# Nanobody variants against UPF0342 protein AKL21_01710

Target sequence: MANIYDTANQLEREIRESQQFGDLKASFERLKENQEAHALFQEFQQLQQGLHEKMMSGEEISEEDAKKAQELAERVQKEDLINELMQKEQAFSAVVNDLNRIIMGPVHELYN

Starting nanobody (VHH): QWQLVESGGGLVQAGGSLRLSCTASGFPLVAFPMGWYRQTAGNEREWVAAIGVAGGLKYADSVKGRFTISRDNAKNTVYLQMNSLKPEDTAVYYCAAGKSNGPGGDGGVDYWGQGTPVTVSS

Folding the sequences together gives this model.
Amino acid sequence: MANIYDTANQLEREIRESQQFGDLKASFERLKENQEAHALFQEFQQLQQGLHEKMMSGEEISEEDAKKAQELAERVQKEDLINELMQKEQAFSAVVNDLNRIIMGPVHELYN
Amino acid sequence: QWQLVESGGGLVQAGGSLRLSCTASGFPLVAFPMGWYRQTAGNEREWVAAIGVAGGLKYADSVKGRFTISRDNAKNTVYLQMNSLKPEDTAVYYCAAGKSNGPGGDGGVDYWGQGTPVTVSS
Repeated sequence: MANIYDTANQLEREIRESQQFGDLKASFERLKENQEAHALFQEFQQLQQGLHEKMMSGEEISEEDAKKAQELAERVQKEDLINELMQKEQAFSAVVNDLNRIIMGPVHELYN
Repeated sequence: QWQLVESGGGLVQAGGSLRLSCTASGFPLVAFPMGWYRQTAGNEREWVAAIGVAGGLKYADSVKGRFTISRDNAKNTVYLQMNSLKPEDTAVYYCAAGKSNGPGGDGGVDYWGQGTPVTVSS
């Protein structure tokens, strides 16, 4: 008899086969094949993480930090491979949001 | 210290328009996906619209065709243009910033503004 975790494992398999995940995976693989674009994406992720850490710790974000962020964001915005990846990330995030809404439905009904 | 500050809320007649602004201070909003949420009394915050770092736009079905999100990097500001407003659009509207896929995905909001109230009267 299936339990909730067997159902969750089936869902994970269906996510792996979904169009949205397939598109995300393909866009990431294309990005990885371009070393310069991939390095730019990684640098941007590191910048975002560093800004996040300063914001959470109360450390000031300097004018130089902000300038670097602006310049790096502009390079990211001009890179088609990164733009494609970010669009597929958004599409996949919509799937996750829908699933969470479904899963949380019973809880929401209790408090309404 | 960083802040997201919303403005532009107020009272408006049904069918009217408002433009909300969200200005970031203390951090460059261009580096983050941005979005708008809204909350009515007794309910959880509801996602409304998002703009990604690369400029990708997404909208909740309830506001498609009526609301437009945009960004002005020079002013460190994100906007929500709200047209054809309905009484059910009455809420406190919050500006939000995410780390990755941005607002509109689960766990995507790291930074919230204080909120600006919008009331749409019939």

The site is mostly helical. Initially, CDR1 lies against target Leu51, Met55, Ala66, Ala69 and Ala73, CDR2 meets target Phe44 and Met86, and CDR3 forms hydrogen bonds with target Gln48, His52 and Ser93.

All structures and binding effects here are computed, not measured. Numbering runs sequentially along each chain, without an antibody scheme, and residues belong to the nanobody unless marked as the target's. Each variant is compared with the parent sequence, the best design so far.

## CDR1 and the neighbouring loops

Q: Can F32Q+P33H+K58Q+K99N be regarded as beneficial for engaging the target?

A: No, it is predicted to be detrimental, so the parent sequence stays. Gln32 loses the packing of Phe32 against target Leu51 and Met55, and Asn99 loses a backbone hydrogen bond to target Gln48. His33 makes no lasting contact, while Gln58 settles against target Gln90. The losses probably outweigh that gain, but no single change can be blamed.

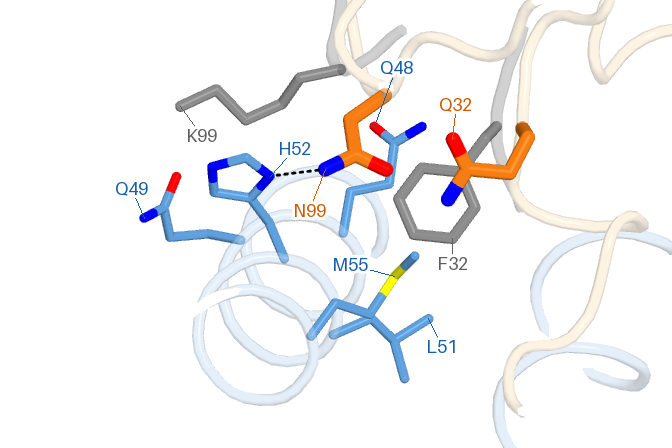
K99N and F32Q near target Gln48, Leu51 and Met55, with old side chains gray, new ones orange and target residues blue. Throughout, dashed lines are the polar contacts of just the one model drawn; a bond that most other predictions lack is treated as absent in the text.

Q: After P28G, does the binder attach better than before?

A: No, it is predicted to attach far less well and is dropped. Pro28 rests against target Leu51, Ala66 and Ala69, whereas the variant cannot be placed reliably. Glycine removes a nonpolar ring and frees the backbone, so both packing and loop shape may suffer.

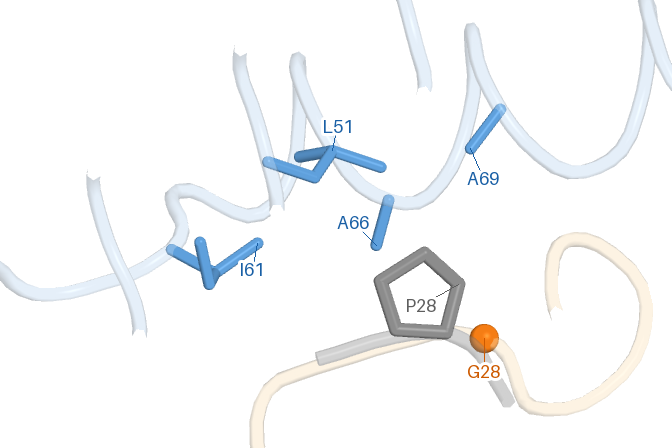
P28G beside target Leu51, Ile61, Ala66 and Ala69.

Q: Does F27L+P28M+F32R+V53I make the nanobody bind better?

A: No, modelled binding is far worse, and the set is discarded. In the parent sequence, Phe27, Pro28 and Phe32 cover the patch around target Leu51 and Met55, while Val53 meets target Phe44 and Met86. The variant has no dependable binding geometry. Charged Arg32 may suit that nonpolar patch poorly, though its effect is not isolated.

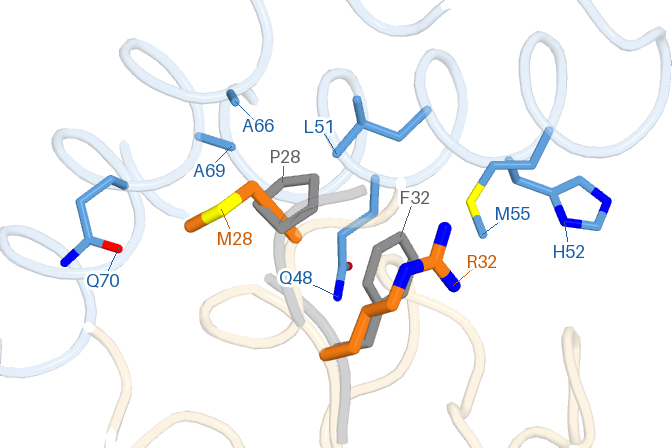
P28M and F32R, overlaid on the parent's pose, near target Leu51, Met55 and Ala69.

Q: Does A31D leave affinity intact?

A: No, predicted affinity drops sharply, so Ala31 stays. Its backbone hydrogen-bonds to target Gln48, but with aspartate the binder's placement becomes uncertain. A carboxylate is plausibly costly to bury near target Phe44, Leu47 and Leu51.

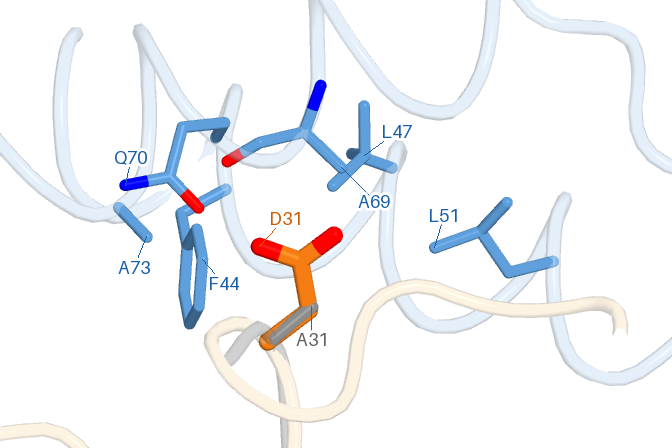
A31D, overlaid on the parent's pose, among target Phe44, Leu47, Leu51 and Ala73.

## Around target Gln90, Met55 and His52

Q: Would K58Y disrupt binding?

A: No, it enhances predicted binding and enters the parent sequence. Lys58 only grazes target Gln90, whereas Tyr58 lies against it. The ring may offer the glutamine a broader surface, offsetting lost packing between Asn101 and target Ser93.

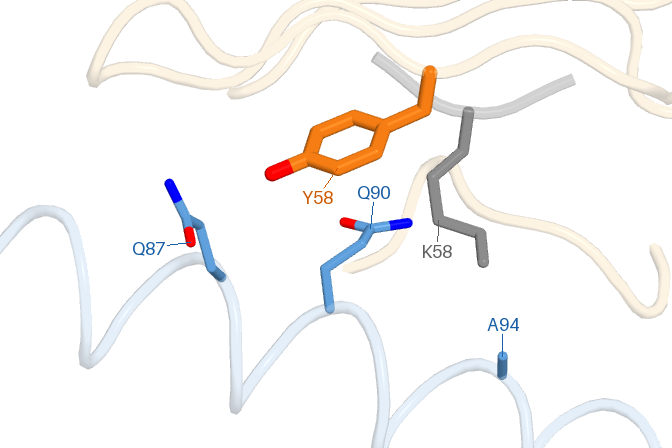
K58Y beside target Gln87, Gln90 and Ala94.

Q: Does F27V damage the interface?

A: Yes, binding is expected to suffer greatly, and Phe27 stays. Valine still touches target Met55 and adds target Ile61, so the contacts alone do not explain the loss. The larger aromatic ring may cover the methionine or support CDR1 better.

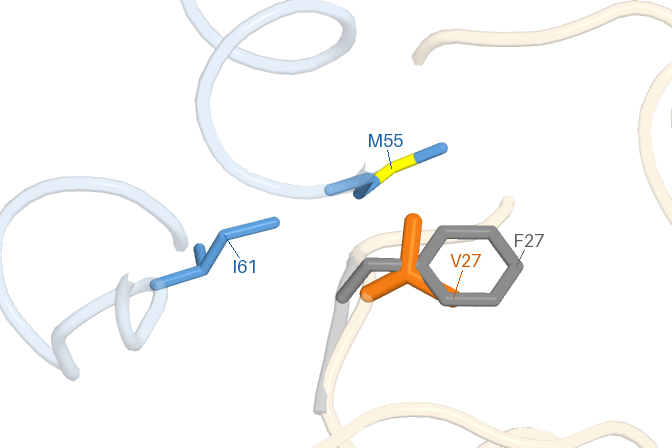
F27V next to target Met55 and Ile61.

Q: Can K99R be regarded as beneficial?

A: No, it is predicted to be inconsequential and is not kept. Lys99 has no stable contact in this parent sequence, and Arg99 merely brushes target Gln49 and His52, apparently too lightly to matter.

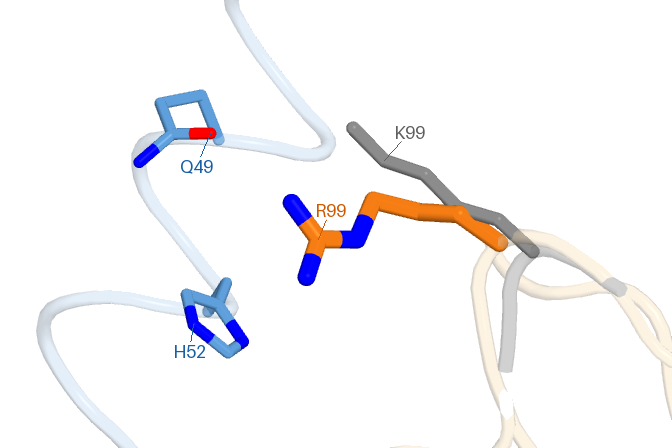
K99R near target Gln49 and His52.

Q: After P33S+K99R+G104I+D106P, does the binder attach better?

A: Yes, it is predicted to attach better, and all four changes carry forward. Arg99 now lies against target Gln48 and His52, hydrogen-bonding to target Gln49 and, through its backbone, target Gln48. Gly104 only skims target Asn97, whereas Ile104 rests on target Gln90. Tyr111 also gains packing against target His52.

Positions 33 and 106 make no lasting contact before or after, though proline may stiffen CDR3. Since K99R alone is neutral, the gain appears to need at least one of its companions.

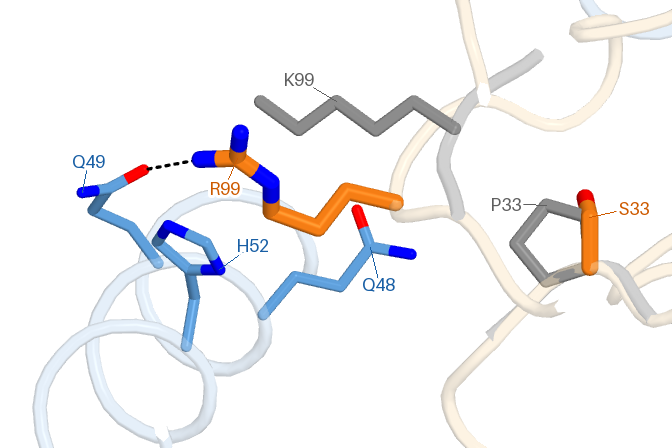
K99R and P33S near target Gln48, Gln49 and His52, with the old binder overlaid on the new pose.

Q: Does Y58K make the nanobody bind better?

A: Yes, computed binding goes up, and lysine returns to the parent sequence. Position 58 trades packing on target Gln90 for target Ala91, the Gly56 backbone gains a hydrogen bond to target Gln90, and Pro106 reaches target Asn100. Tyrosine is favored before the four preceding changes and lysine after them, suggesting that the preference depends on the surrounding loops.

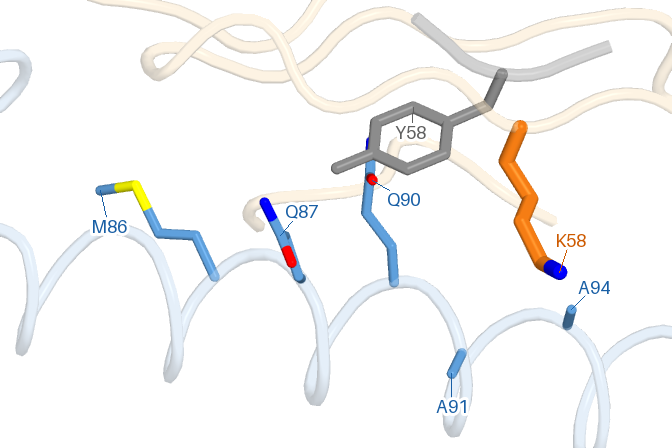
Y58K beside target Gln90, Ala91 and Ala94.

## The target Met86 and Met55 patches

Q: Does V53L leave affinity intact?

A: Yes, predicted affinity is intact, but without a gain Val53 stays. Both side chains contact target Phe44 and Met86, which probably preserves the main hydrophobic fit. The backbone hydrogen bond to target Gln77 disappears, as does Asp110 packing on target His52, while Trp2 gains target Met56.

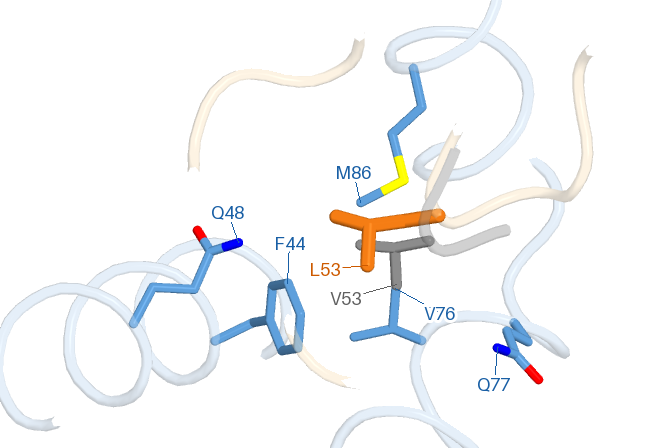
V53L among target Phe44, Gln77 and Met86.

Q: Would N101H disrupt binding?

A: No, modelled binding looks undisturbed, and the parent sequence is retained. Asn101 touches target Met86 and hydrogen-bonds to target Glu89, while histidine simply rests against that glutamate. This hydrogen bond therefore seems replaceable.

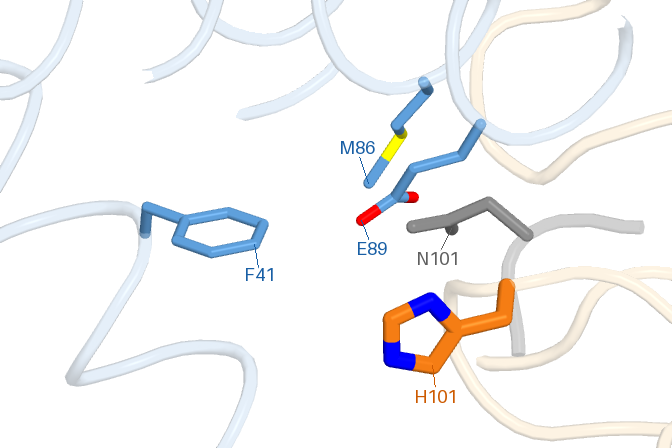
N101H near target Phe41, Met86 and Glu89.

Q: Does G26P+A54V+R99T+Y111F damage the interface?

A: Yes, predicted binding suffers badly, and the set is rejected. Pro26 sits more firmly on target Ile61, and Val54 adds target Gln77 and Met86. However, Thr99 loses hydrogen bonds to target Gln48 and Gln49, and Phe111 lacks the hydroxyl to bond with target His52. Pro28, Ile104 and Pro106 also lose some packing. The missing polar contacts are a plausible but unisolated cause.

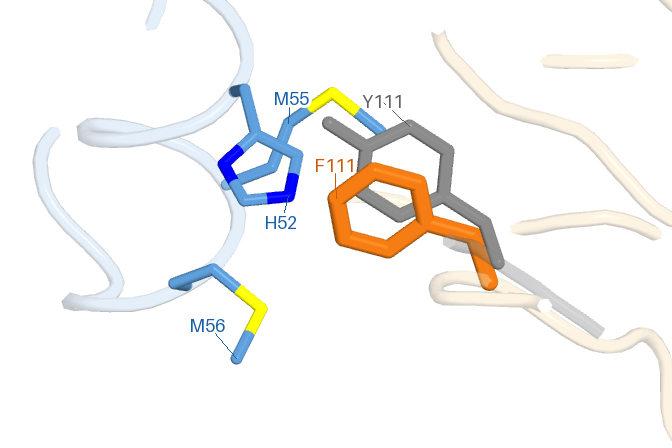
Y111F against target His52, Met55 and Met56.

Q: Can F27Y+N101S+D110E+Y111F be regarded as beneficial?

A: No, it is predicted to be strongly detrimental and is set aside. Tyr27 gains a hydrogen bond to the backbone of target Glu59, and Glu110 gains one to target His52. Yet Phe111 loses its bond to that histidine, Ser101 scarcely reaches target Glu89, and Trp2 loses its bond to the target Met55 backbone. Pro28 also leaves target Ile61 and Ala66. Y111F appears in both this variant and the previous one, which makes it a suspect without proving it responsible.

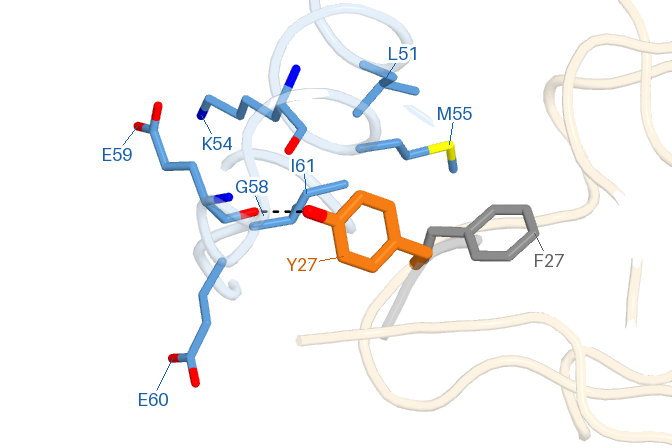
F27Y near target Met55, Glu59 and Ile61.

## From target Met86 to Asn100

Q: After A54L+K58N+N101L+I104L, does the binder attach better?

A: No, it is expected to attach far less well, and nothing is kept. Leu54 extends beyond target Asn83 to neighbours including target Val76 and Ile82, and Leu101 reaches target Phe41 and Phe44. Meanwhile, Asn58 loses target Ala91, and Leu104 gives up the contacts of Ile104 with target Gln90, Ser93 and Asn97. Val30, Asn43 and Val53 also lose contacts, so the added bulk may shift the binder.

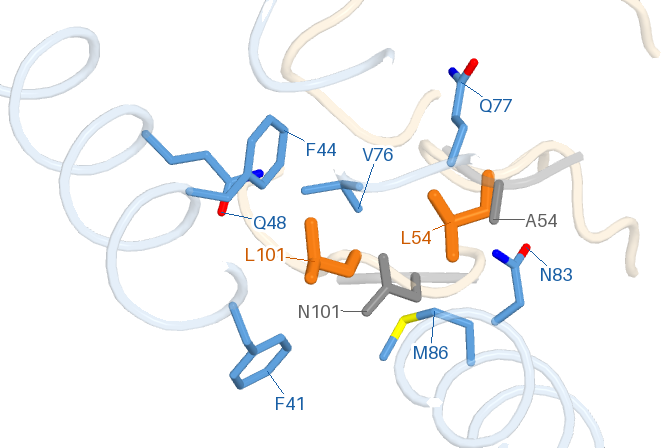
A54L and N101L among target Phe41, Phe44, Val76 and Met86.

Q: Does N101L alone make the nanobody bind better?

A: No, computed binding is far worse, so Asn101 stays. Leucine contacts target Phe41, Leu85, Met86 and Glu89, bonding to the last through its backbone. Elsewhere, Gly56 and Ile104 lose contacts with target Gln90, and Asn43 loses its hydrogen bond to target Asn112. Since histidine is tolerated, size alone seems an unlikely cause. Leucine's hydrophobic packing may instead draw the loop out of position.

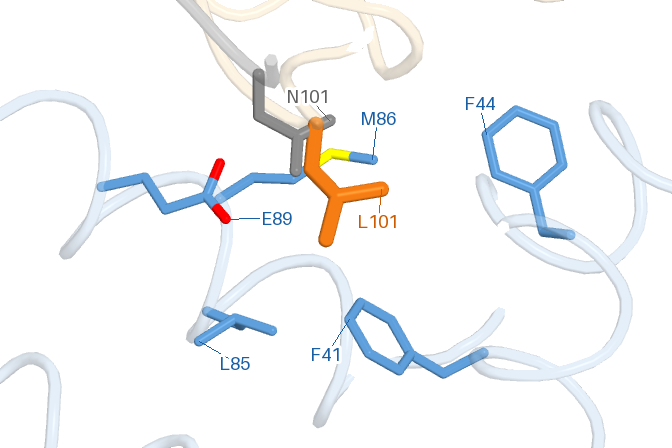
N101L beside target Phe41, Leu85, Met86 and Glu89.

Q: Does G105S leave affinity intact?

A: Yes, predicted affinity is about the same, and Gly105 stays. Glycine only brushes target Asn97, while serine rests on target Val96 and Asn97. Glu44 and Asn101 also gain contacts, but Pro106 leaves target Asn100, so the effects may cancel.

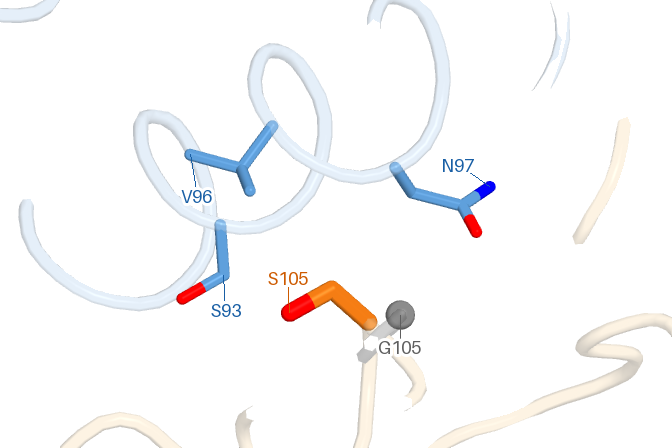
G105S near target Ser93, Val96 and Asn97.

## The whole interface

The best design is the start plus P33S+K99R+G104I+D106P. It is predicted to bind far better than the start, with a confidently modelled interface.

Final sequence: QWQLVESGGGLVQAGGSLRLSCTASGFPLVAFSMGWYRQTAGNEREWVAAIGVAGGLKYADSVKGRFTISRDNAKNTVYLQMNSLKPEDTAVYYCAAGRSNGPIGPGGVDYWGQGTPVTVSS

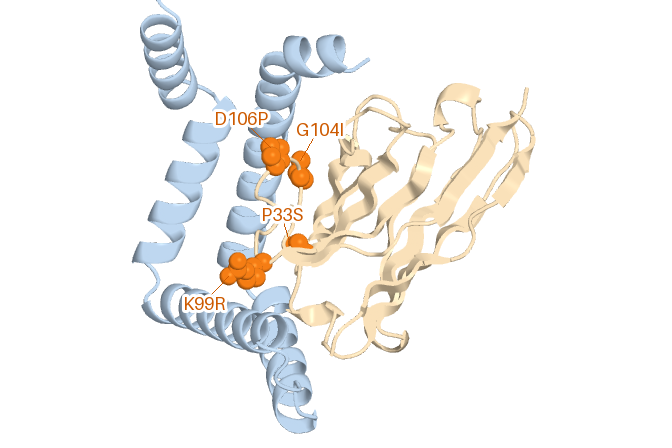
The final complex, with the target pale blue, the binder pale orange and side chains that differ from the start as orange spheres.

The predictions favor a nonpolar CDR1 over the target Leu51 and Met55 patch: aromatic Phe27, rigid Pro28, small Ala31 and probably Phe32. Position 53 suits valine or leucine against target Phe44 and Met86. Framework Trp2, Asn43 and Glu44 add hydrogen bonds, and the choice between lysine and tyrosine at 58 depends on context.

In CDR3, the predictions favor polar asparagine or histidine at 101, beside target Glu89. They also favor Arg99 bonding to target Gln48 and Gln49, Tyr111 bonding to target His52, and Ile104 and Pro106 lying along the helix from target Gln90 to Asn100, although that support comes from combined changes.

The clearest things to avoid are valine at 27, glycine at 28, aspartate at 31 and leucine at 101. Extra local packing is a poor guide to predicted binding when it costs contacts elsewhere.